# Side-chain changes in a minibinder against CutA

The starting design was a 73-residue minibinder modelled against the bacterial divalent-cation tolerance protein CutA, with two helices and their connecting loop resting on the target.

Target sequence: MIPQKTSKAIVIFITAASNNEAKKIGHILIEENLIACCNIVQSVESIFRWQGKLHSEQEVLMLCKTREELFGTIEKRVRQLHSYEVPEIIAMPITQGSEDYLNWIVKETKPDQETRDK

Starting binder sequence: GGSSSLSAAELRQLFRDTEADHEERKEAAANGELSGREVVSLEENFRVFAEWARRVLARQERREREEERRRRQ

This is the structural model for those sequences.
């Protein structure tokens, strides 16, 4: 007997240029059932080298919880909304979590969420 | 996770805040003040948001009018 594949939850980290940008992206992703939720962490100081110069900028960090299958769709949607040419969109697996919470992530991001929201 | 949708009032506020941010970024672009990583196509980004917001606001306003009508019956 082959076990049925189960969805794995991930956290997607997205940096945004401002709180308003993060809120815009977060609300769209949630309304479209691409993520279950996002935390928005303000006042992030980002230190990096870009085009040969050292930068220090204030940014906002988003922690988005979703299913790993949705990463590609989320990346495409975020690129339509994000002000950066090369936005930070990276993911890590959620290796452990409470069962009810992990089930909730799957429930809120199911492909046929249309029937829940209509 | 909360399952509450934004109210129509909250959606309108989100739109106003996003529009204000868009206008600030347009001014910064004109003055050469955007971050080196920012895309110059600010109008497209705002248009994508505005299309979404218009659709969702219309839906939410309809829901709220129906709820108000039911309460008055």
């Amino acid at each position: 007997m082959i076990p049925q594949k189960t969805s794995k939850a991930i956290v997607i980290f997205i940096t945004a240029a401002s709180n308003n940008e993060a809120k815009k992206i977060g609300h769209i992703l949630i309304e479209e059932n691409l993520i279950a939720c996002c935390n928005i962490v303000q006042s992030v100081e980002s230190i990096f080298r870009w085009q040969g110069k050292l930068h220090s900028e204030q940014e906002v960090l988003m922690l988005c919880k979703t299913r790993e299958e949705l990463f590609g769709t989320i990346e495409k949607r975020v690129r339509q909304l994000h002000s950066y040419e090369v936005p930070e969109i990276i993911a890590m697996p959620i290796t452990q979590g409470s069962e009810d919470y992990l089930n909730w992530i799957v429930k809120e991001t199911k492909p046929d969420q249309e029937t829940r929201d209509k | 996770g909360g399952s509450s949708s934004l109210s129509a009032a909250e959606l309108r506020q989100l739109f106003r805040d996003t529009e204000a941010d868009h206008e600030e970024r347009k001014e910064a672009a004109a003055n050469g003040e955007l971050s080196g990583r920012e895309v110059v196509s600010l109008e497209e980004n705002f248009r994508v948001f505005a299309e979404w917001a218009r659709r969702v606001l219309a839906r939410q306003e309809r829901r709220e009018r129906e709820e108000e009508r039911r309460r008055r019956q």

The binder's first helix lay along target Asn20, Lys23 and His27. Its connecting loop paired backbones with the target loop at Ser83 and Glu85, and its second helix ran from target His82 across to Glu31 and Glu32. All structures and effects on binding described here came from computation rather than experiment.

Each variant was compared with the parent sequence, the best design up to that point. All changes were made in the binder.

## V40S

Val40, in the binder's connecting loop, had no steady contact with the target. With serine in its place, predicted binding improved, and V40S entered the parent sequence. Ser40 only grazed target Glu85, while binder Trp52 gained contact with target Glu32 and binder Arg25 lost a hydrogen bond to target Ser83. A small polar residue may suit this acidic edge, though the contacts gave no clear explanation.

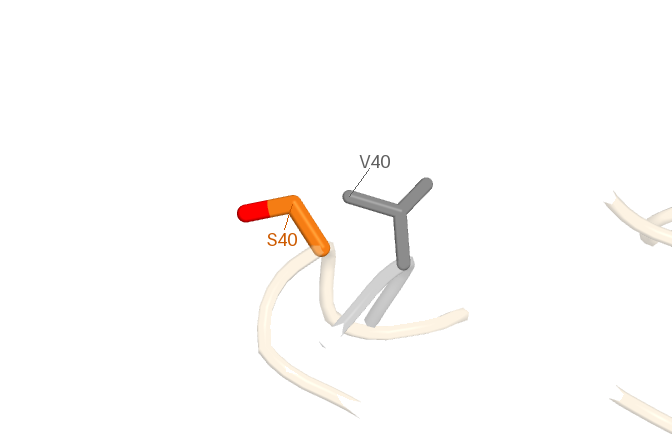
V40S, with no target residue near enough to draw; close-ups show the old side chain in gray, the new one in orange and target residues in blue. Here and below, any dashes link polar atoms that lie close in one sampled model; some don't hold up in repeat predictions, and the text doesn't count them.

## V48K and V56K

Lysines replaced two valines on the second helix: Val48, which rested on target Leu81, and Val56, which touched target Glu31. The variant ranked far lower and was discarded. It could not be placed reliably on the target. A charge against nonpolar Leu81 may have been costly, but this pair alone could not separate the two changes.

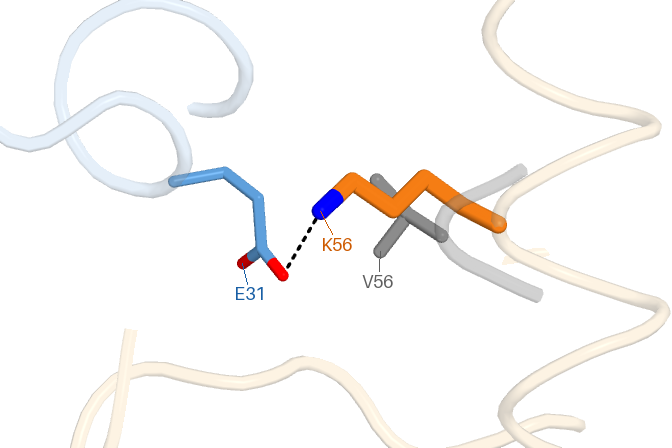
V56K beside target Glu31.

## E44D

Binder Glu44, which had no lasting partner on the target, was shortened to aspartate. Predicted binding was essentially unchanged, so the parent sequence stayed. Asp44 also stood clear of the target, which probably explains the tolerance, although neighboring Asn45 moved its hydrogen bond from the backbone of target His82 to that of Gln80.

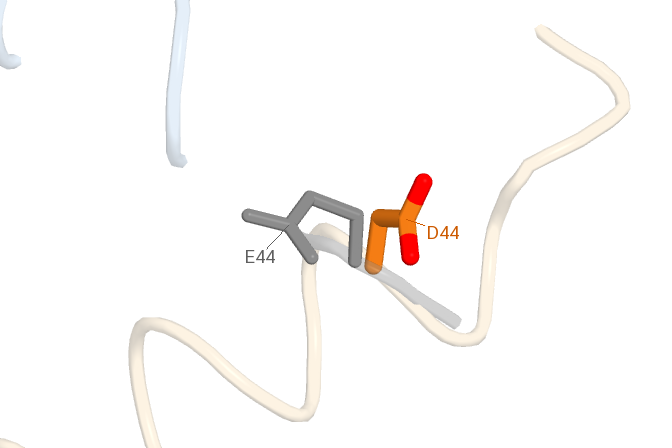
E44D, with no target residue close enough to show.

## R37I

Isoleucine replaced binder Arg37, which lay against target Phe48, Trp50 and Tyr84, formed salt bridges with Glu57 and Glu59, and shared a backbone hydrogen bond with Glu85. Predicted affinity fell sharply, and arginine was retained. No dependable binding arrangement emerged. Arginine can lie along aromatic rings while delivering a positive charge to acids, and a short, uncharged side chain presumably could not do both.

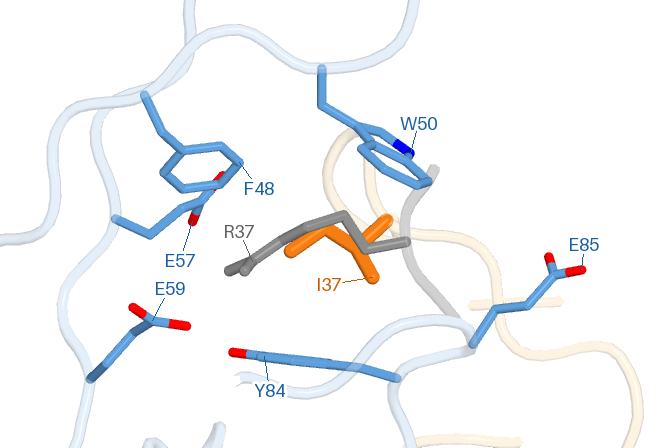
R37I among target Phe48, Trp50, Glu57, Glu59, Tyr84 and Glu85.

## V56R

Binder Val56, resting on target Glu31, became arginine. This variant was expected to be a weaker binder and was not kept. Arg56 did form a salt bridge with Glu31, but binder Trp52 lost its contacts with target His27 and Glu32. The new ion pair apparently did not repay the disturbance one helical turn away.

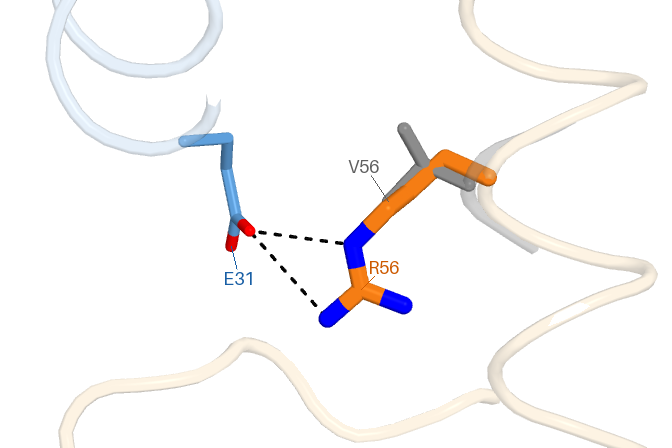
V56R next to target Glu31.

## R59H

Binder Arg59 formed a salt bridge with target Glu31. Changing it to histidine reduced predicted binding, leaving the parent sequence as it was. His59 held no steady contact, probably because histidine is shorter and mostly uncharged at neutral pH.

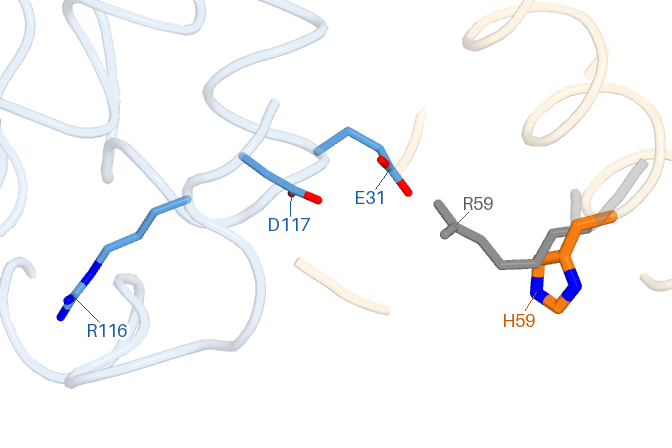
R59H with target Glu31, Arg116 and Asp117.

## S40D and R55I

Binder Ser40, which brushed target Glu85, became aspartate, while binder Arg55, paired with target Glu32, became isoleucine. By the model, the variant was much less likely to bind, and both changes were dropped. Its position on the target was uncertain. Repulsion between acids, loss of the salt bridge, or both could have been responsible.

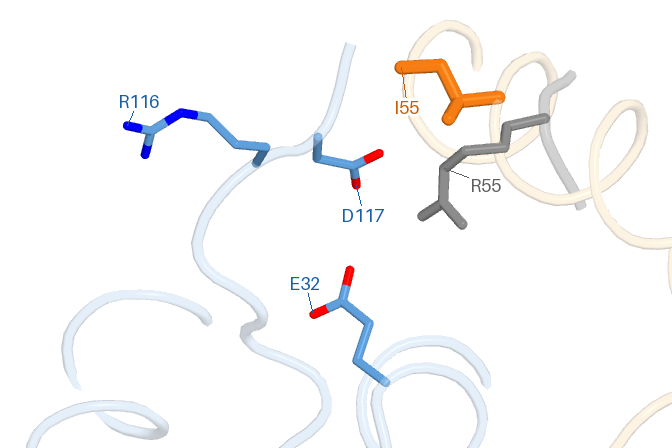
R55I with target Glu32, Arg116 and Asp117.

## W52N and R55Y

Asparagine replaced binder Trp52, which covered target His27, Ile28, Glu31 and Glu32, and tyrosine replaced binder Arg55, the salt-bridge partner of Glu32. The pair ranked far below the parent sequence and was rejected. The model found no convincing fit. A broad ring surface and a positive charge had gone together, so neither loss could be blamed alone.

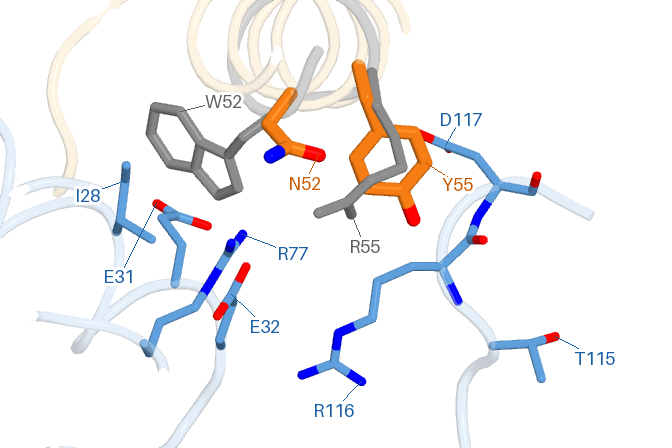
W52N and R55Y laid onto the earlier design's pose, with target Ile28, Glu31, Glu32, Arg77, Thr115, Arg116 and Asp117.

## N45L

Asn45, on the binder's second helix, hydrogen-bonded to the backbone of target His82. With leucine there, predicted binding was greatly reduced, and the change was set aside. The complex could not be modelled with confidence. Leucine is similar in size, but its side chain cannot donate a hydrogen bond, suggesting that this stretch of target backbone needed a polar partner.

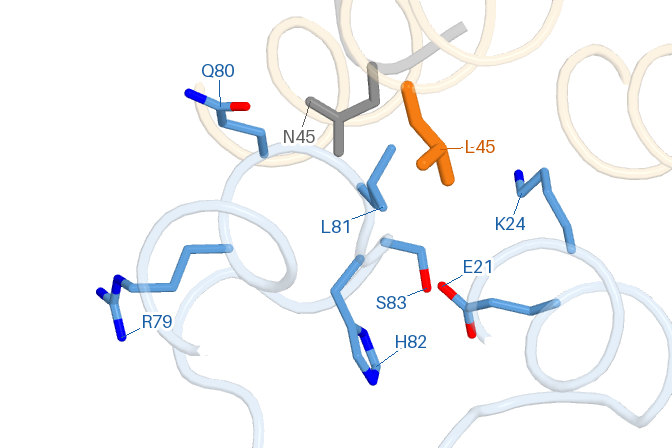
N45L with target Glu21, Lys24 and the stretch from Arg79 to Ser83.

## W52Y

Binder Trp52, spread over target His27, Ile28, Glu31 and Glu32, was changed to tyrosine. Predicted affinity fell steeply, so tryptophan stayed. The variant had no well-defined placement. Aromatic character alone was evidently insufficient, and the site probably depended on the size and shape of tryptophan's fused rings.

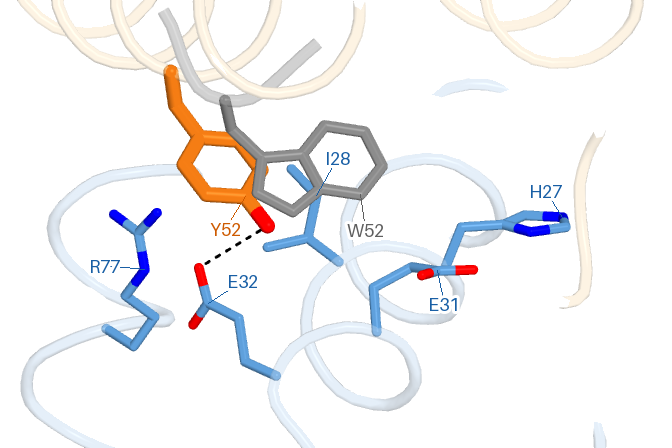
W52Y with target His27, Ile28, Glu31, Glu32 and Arg77.

## R25E

Arg25, on the binder's first helix, formed a salt bridge with target Glu21 and touched Ser83, while sitting near the like charge of target Lys24. The glutamate variant ranked lower and was not carried forward. Glu25 scarcely reached Ser83, and binder Arg37 lost its salt bridge to target Glu57. Losing these attractions seemingly outweighed any relief from repulsion.

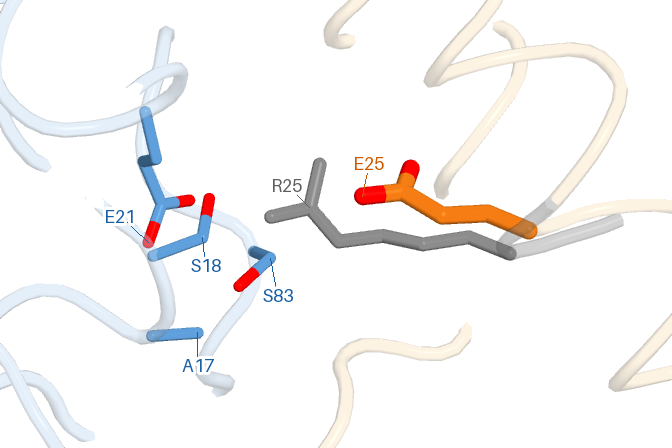
R25E near target Ala17, Ser18, Glu21 and Ser83.

## F49V

Valine replaced binder Phe49, which leaned on target Lys24. The result was expected to be a much weaker binder, and phenylalanine was kept. No reliable complex was obtained. A phenyl ring can cover the hydrocarbon stem of a lysine, and valine was probably too short to do so.

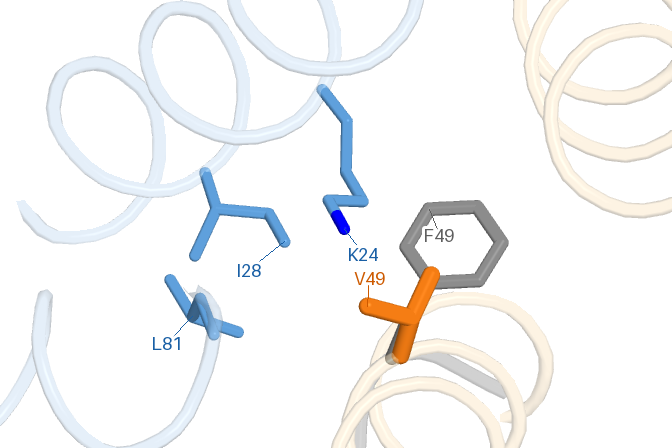
F49V facing target Lys24, Ile28 and Leu81.

## V56K

Binder Val56, in contact with target Glu31, was now changed to lysine on its own. Predicted binding was reduced, and valine remained. Lys56 kept the contact and added a salt bridge, but binder Trp52 lost touch with target Glu32, as it had with V56R. Long, positively charged side chains seemed to fit less well here than compact valine. The loss was smaller than with V48K included, implying that V48K had added to that earlier fall.

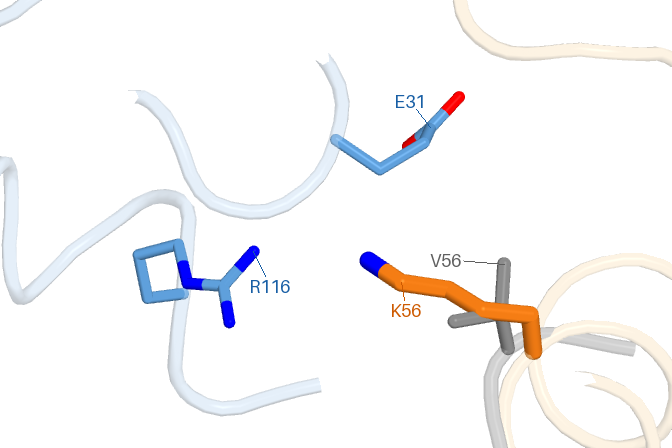
V56K with target Glu31 and Arg116.

## S4G and N45K

Binder Ser4, which lightly touched target Ile30, became glycine, and binder Asn45, hydrogen-bonded to the backbone of target His82, became lysine. Predicted affinity rose, and both changes joined the parent sequence.

Gly4 had no steady contact. Lys45 hydrogen-bonded to the backbones of target Arg79 and His82 and lay against Leu81 and His82, while binder Leu42 gained contact with target Ser83. A target helix ends here, and the free carbonyls at such ends can suit a lysine's amino group, a donor that leucine had lacked. N45K was thus the likelier contributor, though no variant isolated it.

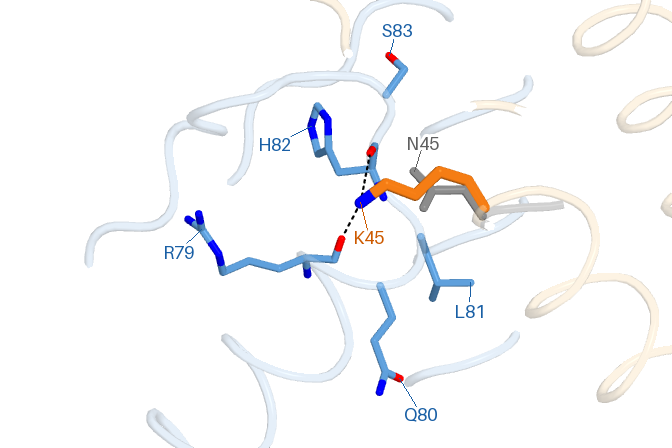
N45K with target Arg79, Gln80, Leu81, His82 and Ser83.

## V39S

Val39, in the binder's connecting loop, shared a backbone hydrogen bond with target Ser83 and rested on Glu85. The serine variant ranked higher and became the parent sequence. Ser39 preserved the backbone pairing and hydrogen-bonded to Glu85, which also gained a bond from the backbone of binder Ser40. The target's carboxylate was probably better served by hydrogen-bond donors than by valine's methyl groups.

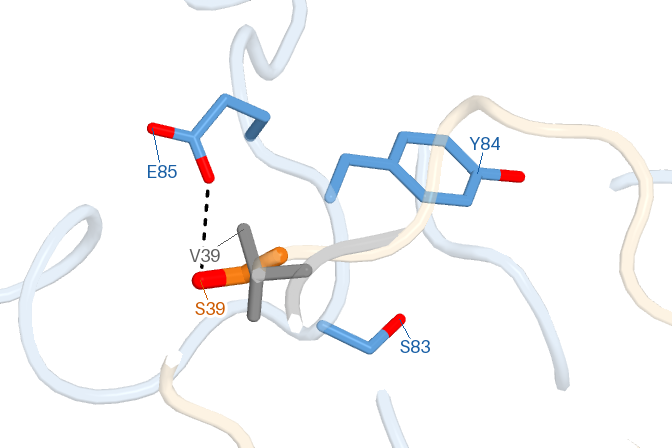
V39S alongside target Ser83, Tyr84 and Glu85.

## L42V and F49Y

Binder Leu42, touching target Ser83, became valine, and binder Phe49, on target Lys24, became tyrosine. The model judged this variant far less likely to bind, so neither change was adopted. Val42 no longer reached the target, whereas Tyr49 touched both Lys24 and Ile28, and binder Arg55 regained a salt bridge with target Glu32. Lost packing at position 42 or a poorly accommodated hydroxyl at 49 may have mattered, but the contacts did not explain so large a fall.

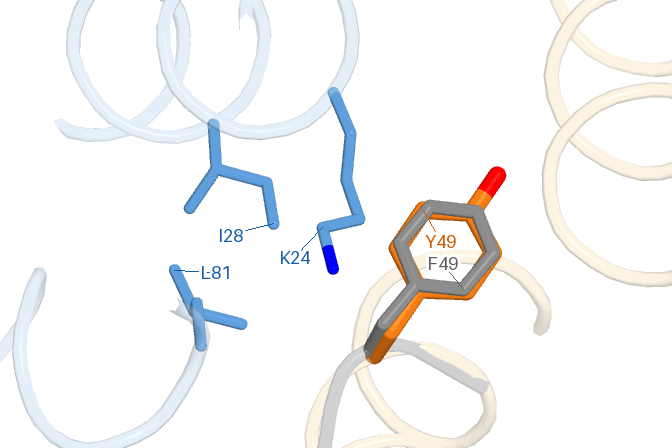
F49Y facing target Lys24, Ile28 and Leu81.

## V48I

Binder Val48, seated on target Leu81, was enlarged to isoleucine. Predicted affinity stayed about level, and the parent sequence was retained. Ile48 touched target Gln80 instead, and binder Lys45 lost its packing against target His82. The slightly larger nonpolar residue seemed to rearrange contacts without adding any benefit.

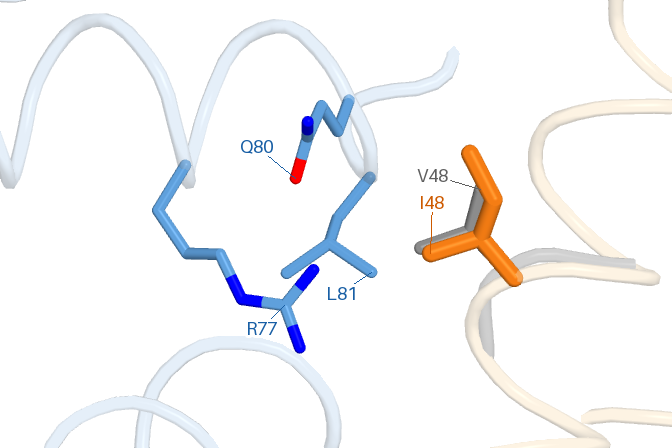
V48I with target Arg77, Gln80 and Leu81.

## The final design: S4G, V39S, V40S and N45K

The best design overall was the one obtained with V39S, which also carried S4G, V40S and N45K. It ranked far above the starting design, and its interface was predicted with confidence.

Final binder sequence: GGSGSLSAAELRQLFRDTEADHEERKEAAANGELSGRESSSLEEKFRVFAEWARRVLARQERREREEERRRRQ

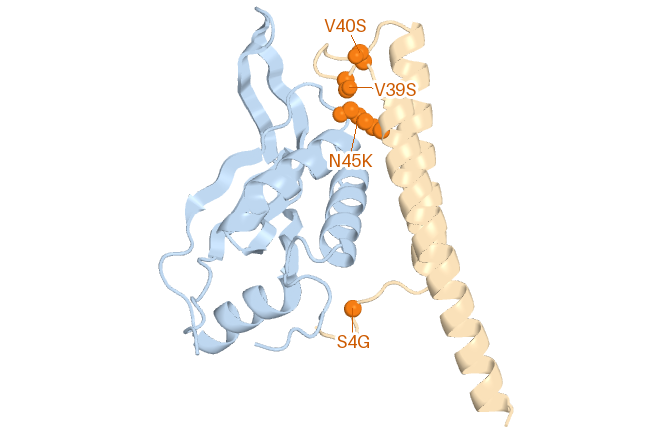
The whole final complex, with the target in pale blue, the binder in pale orange and side chains that differ from the start as orange spheres.

## What the predictions favored against CutA

In the binder's connecting loop, the predictions favored arginine at 37, spanning the target's aromatic cluster and its acids Glu57 and Glu59. They preferred serine to valine at 39 and 40, where the loop offered hydrogen bonds to target Glu85.

On the second helix, they favored a hydrogen-bond donor at 45 facing the target backbone, with lysine present in the best design. The main packing positions called for phenylalanine at 49 against target Lys24 and tryptophan at 52 across target His27, Ile28 and Glu31. Compact nonpolar residues suited the flanks: valine or isoleucine at 48, and valine at 56. Arginine was preferred at 59, opposite target Glu31, and at 25 on the first helix, opposite target Glu21.

The predictions argued against shrinking either aromatic residue, placing nonpolar side chains at 37 or 45, and giving up the positive charge at 25 or 59. They also disfavored long, positively charged residues at 56, even when these formed a salt bridge, and probably lysine at 48.